# Tuning a nanobody against a ribonuclease P protein

The starting design is a nanobody that sets all three of its binding loops (CDRs) against the ribonuclease P protein component of Candidatus Falkowbacteria. Every structure and binding outcome here is a prediction, with no measurement behind it.

Target sequence: MFAKQRSLVKQKDFEKIFKQGRAYYTKLLGVKILTNQSNFNRFGIIVGAKVSKKATERNRLKRQLRQAVWELDKKLKPGFDLAVMALPGFLNQTYANVKSELEKIFKGLKIFK

Starting nanobody: QVQLVESGGGLVQAGDSLTLSCAASGRTSSVFDYGWFRQHPGKEREFVASIMVEIDLTYYADSVKGRFTISRDDVKNMVYLQMNSLKPEDTAVYYCAANKYPFSFYNPEDFDYWGQGTQVTVSS

The predicted pose of the binder on its target:
Amino acid sequence: MFAKQRSLVKQKDFEKIFKQGRAYYTKLLGVKILTNQSNFNRFGIIVGAKVSKKATERNRLKRQLRQAVWELDKKLKPGFDLAVMALPGFLNQTYANVKSELEKIFKGLKIFK
Amino acid sequence: QVQLVESGGGLVQAGDSLTLSCAASGRTSSVFDYGWFRQHPGKEREFVASIMVEIDLTYYADSVKGRFTISRDDVKNMVYLQMNSLKPEDTAVYYCAANKYPFSFYNPEDFDYWGQGTQVTVSS
């Protein structure tokens, strides 16, 4: 679970990332990043109705995705704001698959230490 | 495939309001973002407003911020542009657009589907 300062919650933060950031997609996930002026990463997790119309299922998938991002953050360069969106293919993926896809994306974005 | 049909354009006076509508049909469940763009005579299409379907997150060009509002009705598959306090420089052909990949909704090159446009003319 991220500390409050490590989470993106404000619309203005998402607007900056979406307007100015750079992105990488797979069938399962899309990630857009923008440099910030701090010494840590902040993450915004988006799981919407296109993935599941059931709120309980979306919340479970959000927790799964947050945990995977939390584990990988230790290996990432600091100083990025990241928007992470589940795409329709995300449903019914194992935790290991989710983590592997995130690793692929973060490698493509070249933000590993 | 997604089809988009705009309506609601016309001739109005400066200061007037106008609502544009965009009817979406086809595989609309694949759309991530809807946008409104406009094209002034002799110019390239420019961004006006967009909405991300997943969380109803909206964006506006600086020139229309505070005057225009994008909204959608998911049940009717409609996208709207409410235009208030219209100015002569708002005169343009307005296009509804849609894309099937998120995160790139300011650039016309990133939109996959386009309507044929509706003319808005604002006289001084």

Numbering runs sequentially along each chain and follows no antibody scheme. CDR1 hydrogen-bonds to the target's Lys50. CDR2 stretches from there past the target's Ile46 to the helix carrying Gln11, Glu15 and Phe18. CDR3 lays Pro102 and Phe103 on target strands around Tyr25 and Met85. Each step makes replacements in the current lead, the best design so far.

## Step 1: L57Y

Problem: Is the L57Y variant predicted to bind better or worse than the starting design?

Solution: Neither; it is about the same. In CDR2, tyrosine packs against the target's Gln11 and Phe18 just as leucine does, so the larger side chain finds no new partner. Leu57 stays.

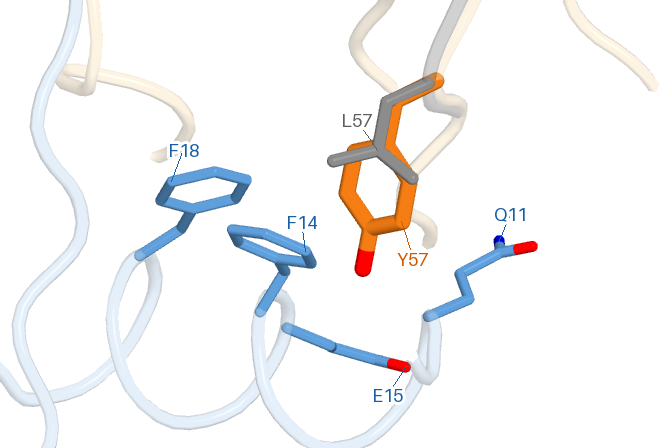
L57Y beside target Gln11, Phe14, Glu15 and Phe18, with the old side chain gray, the new one orange and target residues blue. Only one of the repeated predictions is pictured each time, with dashes for its possible hydrogen bonds; the text follows the consensus of the predictions, so the two can differ.

## Step 2: L57F/T58R

Problem: What happens to predicted affinity when L57F/T58R is introduced?

Solution: It rises, and this variant becomes the current lead. Phe57 keeps leucine's contacts and adds the target's Phe14 and Glu15. Arg58 makes a backbone hydrogen bond to target Gln11, which threonine only grazes, while the binder's Phe103 loses target Tyr25. Fuller coverage of the helix may explain the gain, though either replacement could be responsible.

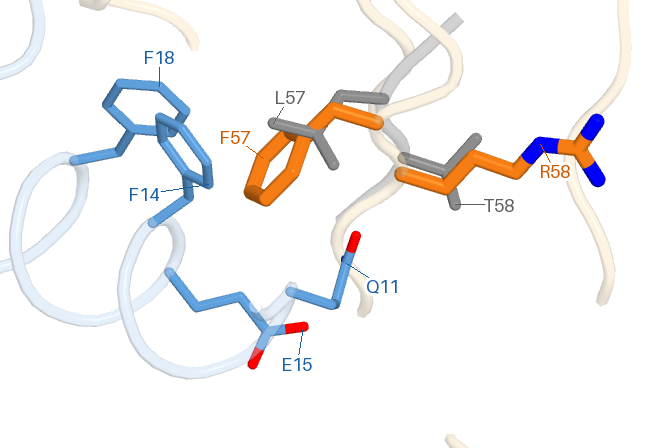
L57F/T58R with target Gln11, Phe14, Glu15 and Phe18.

## Step 3: F32Y/Y101L

Problem: Does the modelled F32Y/Y101L variant bind less well than the current lead?

Solution: No, it is predicted to bind better, and both replacements carry forward. In CDR1, Tyr32 retains the target's Lys50, Met85 and Leu87 but releases Pro88. In CDR3, Leu101 rests on target Tyr25, where tyrosine has no steady contact. That added nonpolar packing is a plausible contributor.

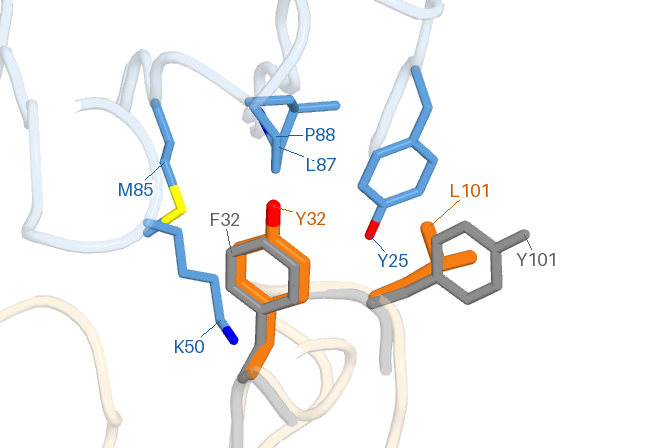
F32Y/Y101L with target Tyr25, Lys50, Met85, Leu87 and Pro88.

## Step 4: S30W/F103N

Problem: Would S30W/F103N make this a weaker binder in the prediction?

Solution: Yes, far weaker, with no reliable pose, and it is dropped. In the current lead, Ser30 only brushes target Lys50, but Phe103 nestles among the target's Phe18, Gly30, Val31, Lys32, Ala83 and Met85. Small, polar asparagine would probably fill that greasy site poorly, although the bulky Trp30 may also interfere.

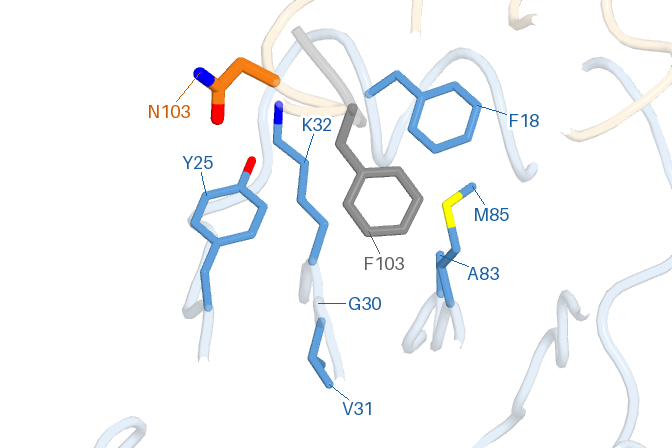
F103N, laid onto the earlier design's pose, with target Phe18, Val31, Lys32 and Met85.

## Step 5: F57Y/P102V

Problem: Might F57Y/P102V be expected to bind more poorly?

Solution: Yes, much poorer binding is expected, and the model finds no convincing placement. The current lead keeps Phe57 on the target helix and Pro102 against target Tyr25, Met85 and Leu87, with a backbone hydrogen bond to Tyr25. Since tyrosine at 57 is tolerated in step 1, suspicion falls on losing proline's rigid ring, but that replacement is not isolated.

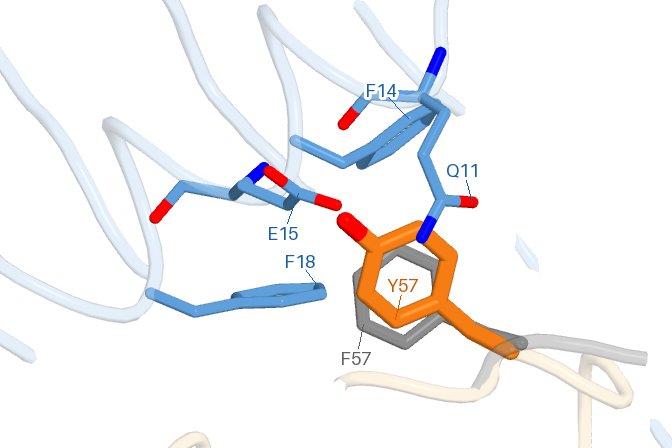
F57Y, laid onto the earlier design's pose, with target Gln11, Phe14, Glu15 and Phe18.

## Step 6: F105V

Problem: For someone deciding whether to order F105V, is predicted binding better or worse?

Solution: Better, and it becomes the current lead. By now Phe105 in CDR3 has no steady target contact, whereas valine packs against target Phe18. The compact side chain seems to seat better, even though the binder's Tyr106 loses a hydrogen bond to the backbone of target Lys19.

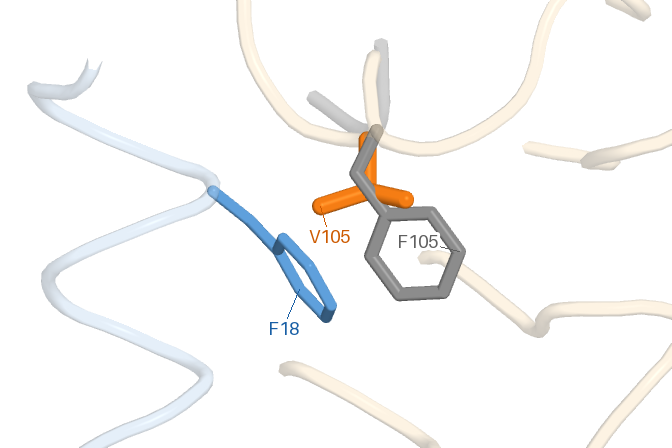
F105V beside target Phe18.

## Step 7: N99G/Y106F

Problem: How does computed affinity respond to N99G/Y106F?

Solution: It rises sharply, and both replacements are kept. Tyr106 packs only on target Lys19, while Phe106 also reaches Glu15 and Phe18. The binder's Tyr59 gains target Gln11 and Phe18, as Phe57 gives up Glu15 and Phe18. Shedding the hydroxyl may let ring 106 settle closer. Position 99 makes no steady contact either way, but glycine could help by reshaping CDR3.

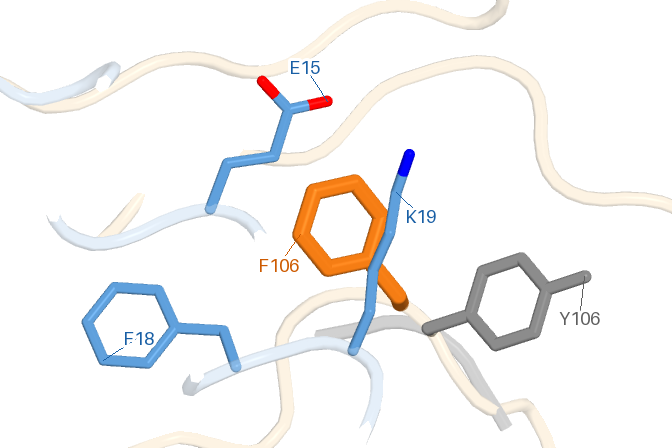
Y106F with target Glu15, Phe18 and Lys19.

## Step 8: Y32W/I55E

Problem: Is Y32W/I55E predicted to bind less well than the current lead?

Solution: Yes, less well, so it is set aside. Trp32 adds target Pro88 to tyrosine's contacts, and Glu55, like isoleucine, touches target Ile46. The binder's Phe103 regains target Tyr25 but loses its backbone hydrogen bond to Lys32. A charge against nonpolar Ile46 could be costly, as could the larger ring.

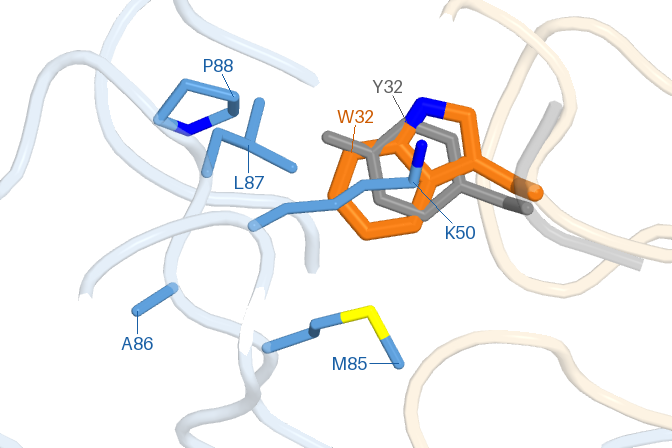
Y32W with target Lys50, Met85, Leu87 and Pro88.

## Step 9: V53H/R58G

Problem: Could V53H/R58G weaken the modelled binding?

Solution: Yes, greatly; no dependable pose emerges, and the current lead stands. There, Val53 scarcely meets target Lys50, and Arg58 makes its backbone hydrogen bond to target Gln11. Histidine's bulk or glycine's flexibility might unsettle CDR2, but there are no new contacts to judge by.

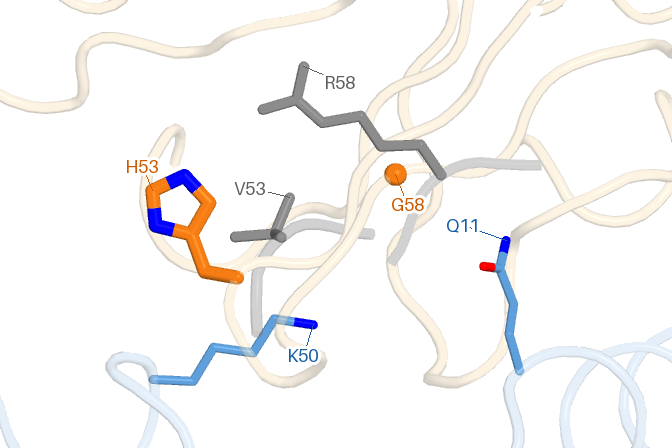
V53H/R58G with target Gln11 and Lys50.

## Step 10: V105I

Problem: Should we expect V105I to bind more poorly?

Solution: Yes, far poorer binding is expected, and Val105 stays. Isoleucine only skims target Phe18, on which valine packs. The binder's Tyr59 trades target Gln11 and Phe18 for a hydrogen bond to Lys19, while Phe57 returns to Glu15 and Phe18. One extra carbon apparently undoes much of the arrangement reached in step 7.

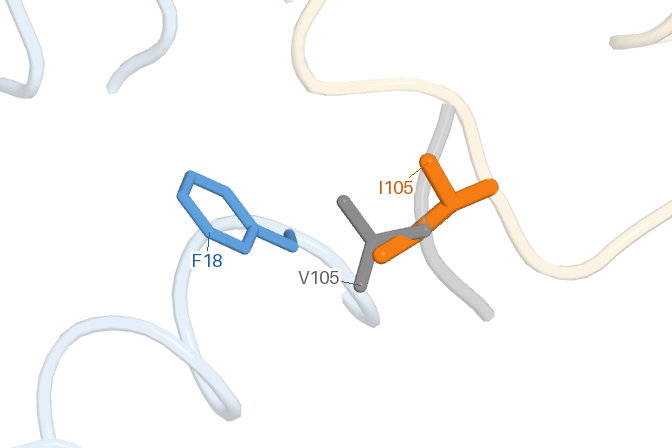
V105I beside target Phe18.

## Step 11: F57L/F106Y

Problem: Does the prediction put F57L/F106Y above or below the current lead?

Solution: Below; predicted binding drops, and neither replacement is kept. Phe57 covers the target's Lys10, Gln11 and Phe14, but leucine reaches only Gln11. Tyr106 holds target Phe18 and Lys19 but loses Glu15. Both reversions thin the packing along the helix, which likely explains the decline.

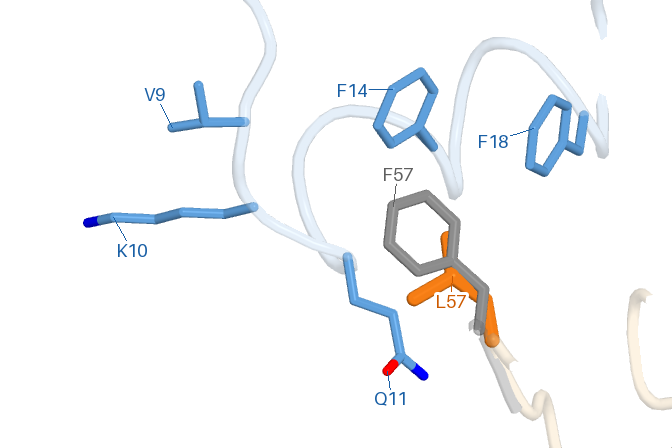
F57L with target Lys10, Gln11 and Phe14.

## Step 12: F57Y/D110Y

Problem: What does F57Y/D110Y do to predicted affinity?

Solution: It falls, leaving the current lead in place. Tyr57 keeps target Gln11 and Phe14, and exchanges packing on Lys10 for a hydrogen bond to the backbone of Val9. In CDR3, Asp110 just touches target Lys32, while tyrosine makes no steady contact. Removing a negative charge near that lysine may hurt, but the contacts leave the cause open.

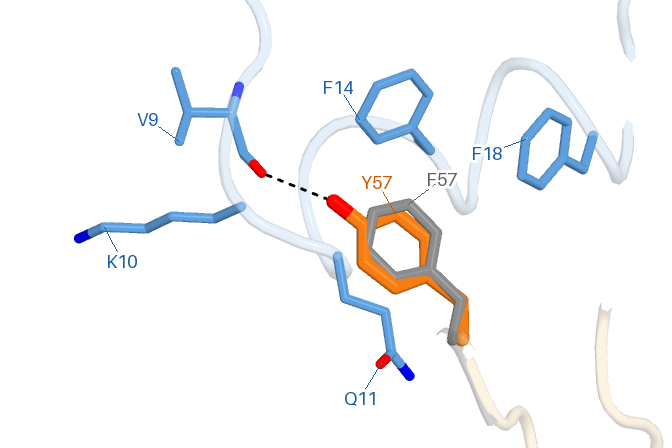
F57Y with target Val9, Lys10, Gln11 and Phe14.

## Step 13: R58G/L101T

Problem: Does R58G/L101T bind less well in the model?

Solution: Yes, less well, and it is not carried forward. Thr101 still packs on target Tyr25, but Gly58 loses the backbone hydrogen bond to target Gln11. The binder's Tyr59 also loses its hydrogen bond to Gln11, Phe57 leaves target Phe14, and Pro102 leaves Leu87. Glycine may loosen CDR2, while threonine offers less nonpolar surface than leucine.

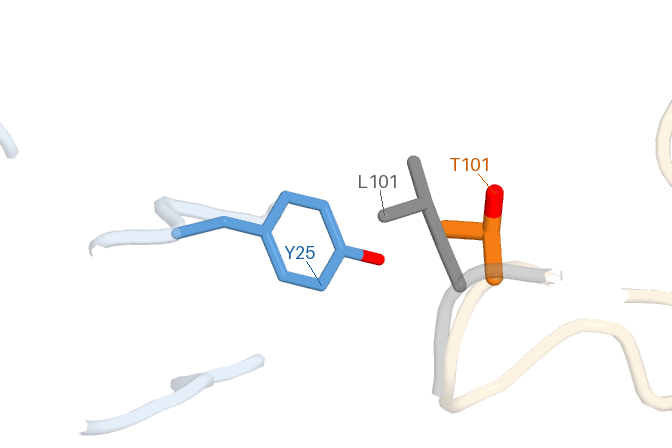
L101T beside target Tyr25.

## Step 14: I55M/F106V

Problem: Is a weaker binder predicted from I55M/F106V?

Solution: Yes, a weaker one, so the current lead remains. Met55 keeps isoleucine's contact with target Ile46 and adds Phe14. Val106 retains target Lys19 but loses Glu15 and Phe18. Valine is probably too short to span the helix as phenylalanine does, though methionine's own effect is unknown.

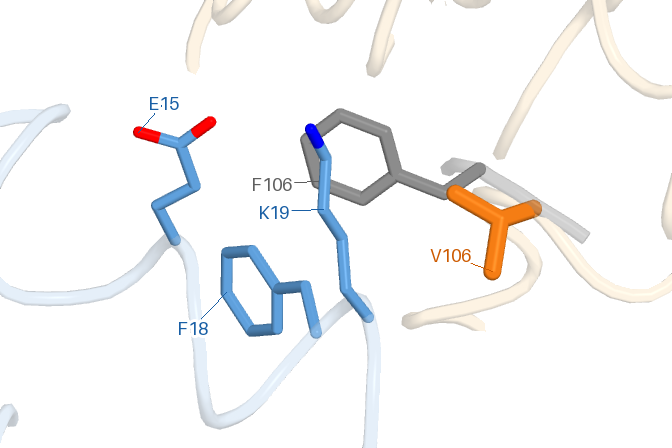
F106V with target Glu15, Phe18 and Lys19.

## Step 15: E54P/I55L

Problem: Would poorer binding be expected of E54P/I55L?

Solution: Yes, far poorer, and the pair is discarded. Glu54 packs against the target's Gly48, Lys50 and Met85 and hydrogen-bonds to the Lys50 backbone; proline keeps only Met85. Leu55 touches target Ile46 as isoleucine does. The lost grip on the target loop is the likelier cause, and proline may also distort CDR2.

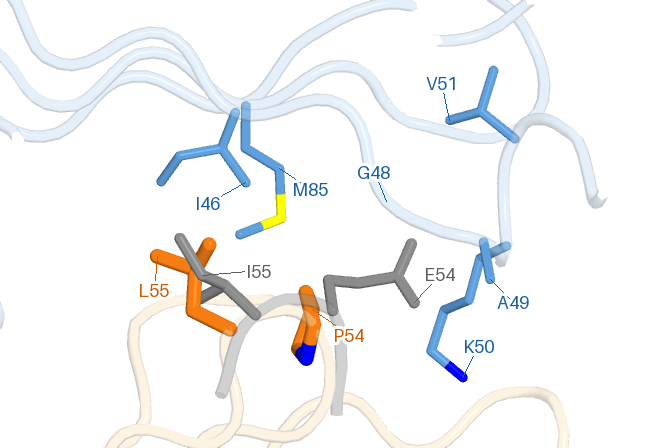
E54P/I55L with target Ile46, Gly48, Lys50 and Met85.

## Step 16: R58T

Problem: If R58T were up for ordering, would we predict better or worse binding?

Solution: Neither; it is about the same, and Arg58 stays. Threonine preserves the backbone hydrogen bond to target Gln11, so arginine's charge appears dispensable. This hints that Phe57 drives the gain in step 2, although the surrounding design has since changed.

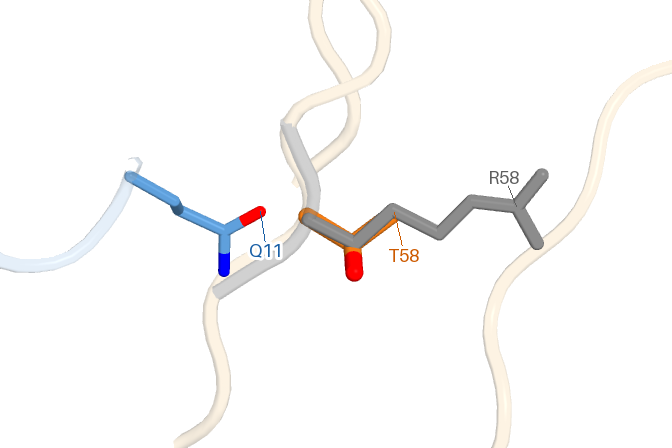
R58T beside target Gln11.

## Step 17: L101M

Problem: Where does computed affinity go with L101M?

Solution: It holds steady, and Leu101 is retained. Methionine packs against target Tyr25 just as leucine does, suggesting that either medium-sized nonpolar side chain suits this ring.

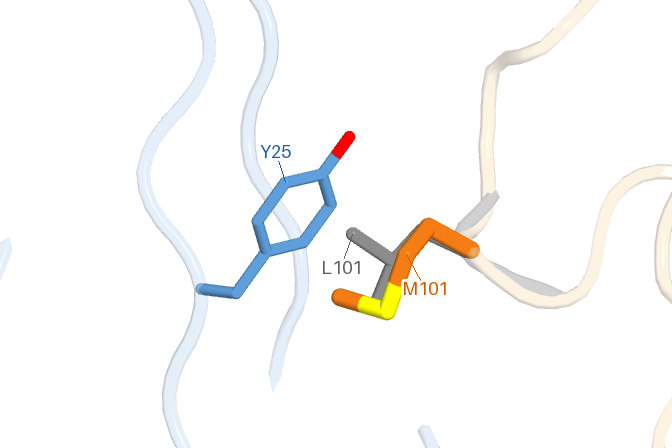
L101M beside target Tyr25.

## Step 18: V31Y/F57L

Problem: Is V31Y/F57L computed to bind less well than the current lead?

Solution: Yes, much less well, so it is passed over. Tyr31 keeps valine's backbone hydrogen bond to target Lys50, but the binder's Ser29 loses its own, and Tyr32 slips off target Lys50 and Met85. Leu57 again gives up target Lys10 and Phe14. The binder's Glu54 gains a salt bridge to Lys50, apparently too little to offset losses in two loops.

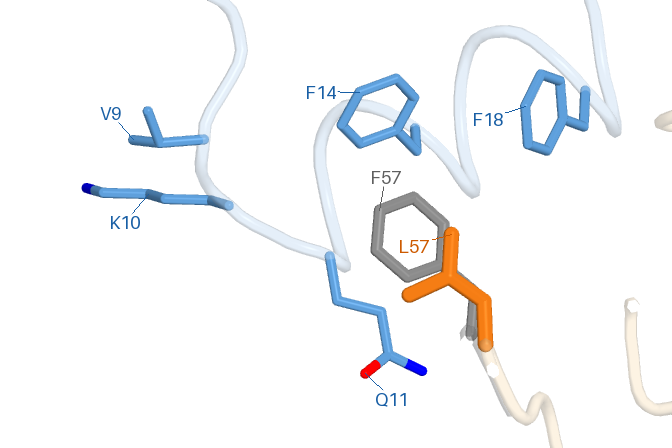
F57L with target Lys10, Gln11 and Phe14.

## Step 19: V31P/F57V

Problem: Does V31P/F57V make the nanobody a weaker predicted binder?

Solution: Yes, far weaker, and the current lead holds. Proline, which lacks a backbone NH, packs on target Lys50 without valine's hydrogen bond. Val57 has no steady contact where phenylalanine covers target Lys10, Gln11 and Phe14. Hydrogen bonds from the binder's Ser29 and Glu54 to target Lys50, and from Phe103 to Lys32, also vanish. Both replacements plausibly contribute.

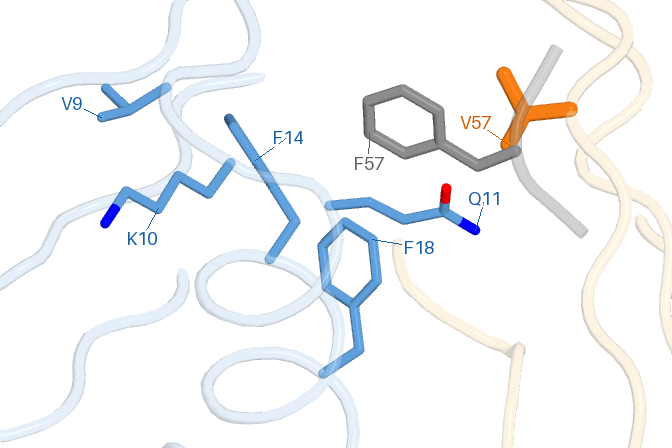
F57V with target Lys10, Gln11 and Phe14.

## What the target wants

The best design comes from step 7 and carries F32Y/L57F/T58R/N99G/Y101L/F105V/Y106F. It has a confidently modelled interface and is predicted to bind far better than the start.

Final nanobody: QVQLVESGGGLVQAGDSLTLSCAASGRTSSVYDYGWFRQHPGKEREFVASIMVEIDFRYYADSVKGRFTISRDDVKNMVYLQMNSLKPEDTAVYYCAAGKLPFSVFNPEDFDYWGQGTQVTVSS

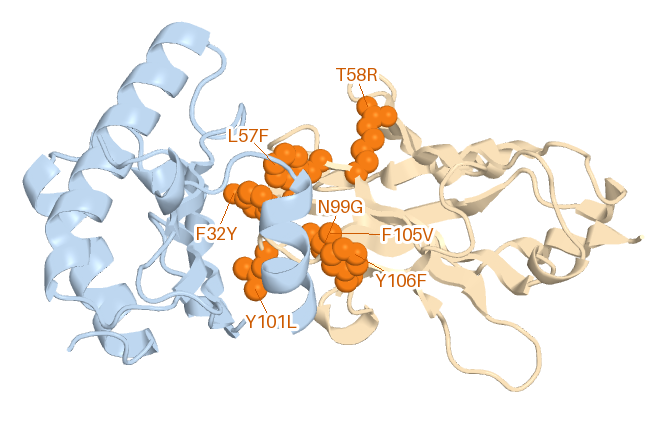
The whole final complex, with the target pale blue, the binder pale orange and side chains that differ from the start as orange spheres.

Along the target's helix from Gln11 to Lys19, the predictions favor phenylalanine at binder positions 57 and 106, Tyr59 between them, and a compact valine at 105 against target Phe18. Position 58 bonds through its backbone and accepts arginine or threonine.

On the target's strands, the favored designs keep Pro102 and Phe103 in the nonpolar patch around Met85, with leucine or methionine at 101 against target Tyr25 and Ile55 against target Ile46. At the target's Lys50, they keep hydrogen bonds from Ser29, Val31 and Glu54, with Tyr32 packed alongside.

The clearest thing to avoid is isoleucine at 105. The predictions also discourage smaller side chains at 57 or 106, glycine at 58, proline at 31 or 54, tyrosine at 31, a charge at 55, and replacing Pro102 or Phe103, though each of these warnings rests on paired replacements.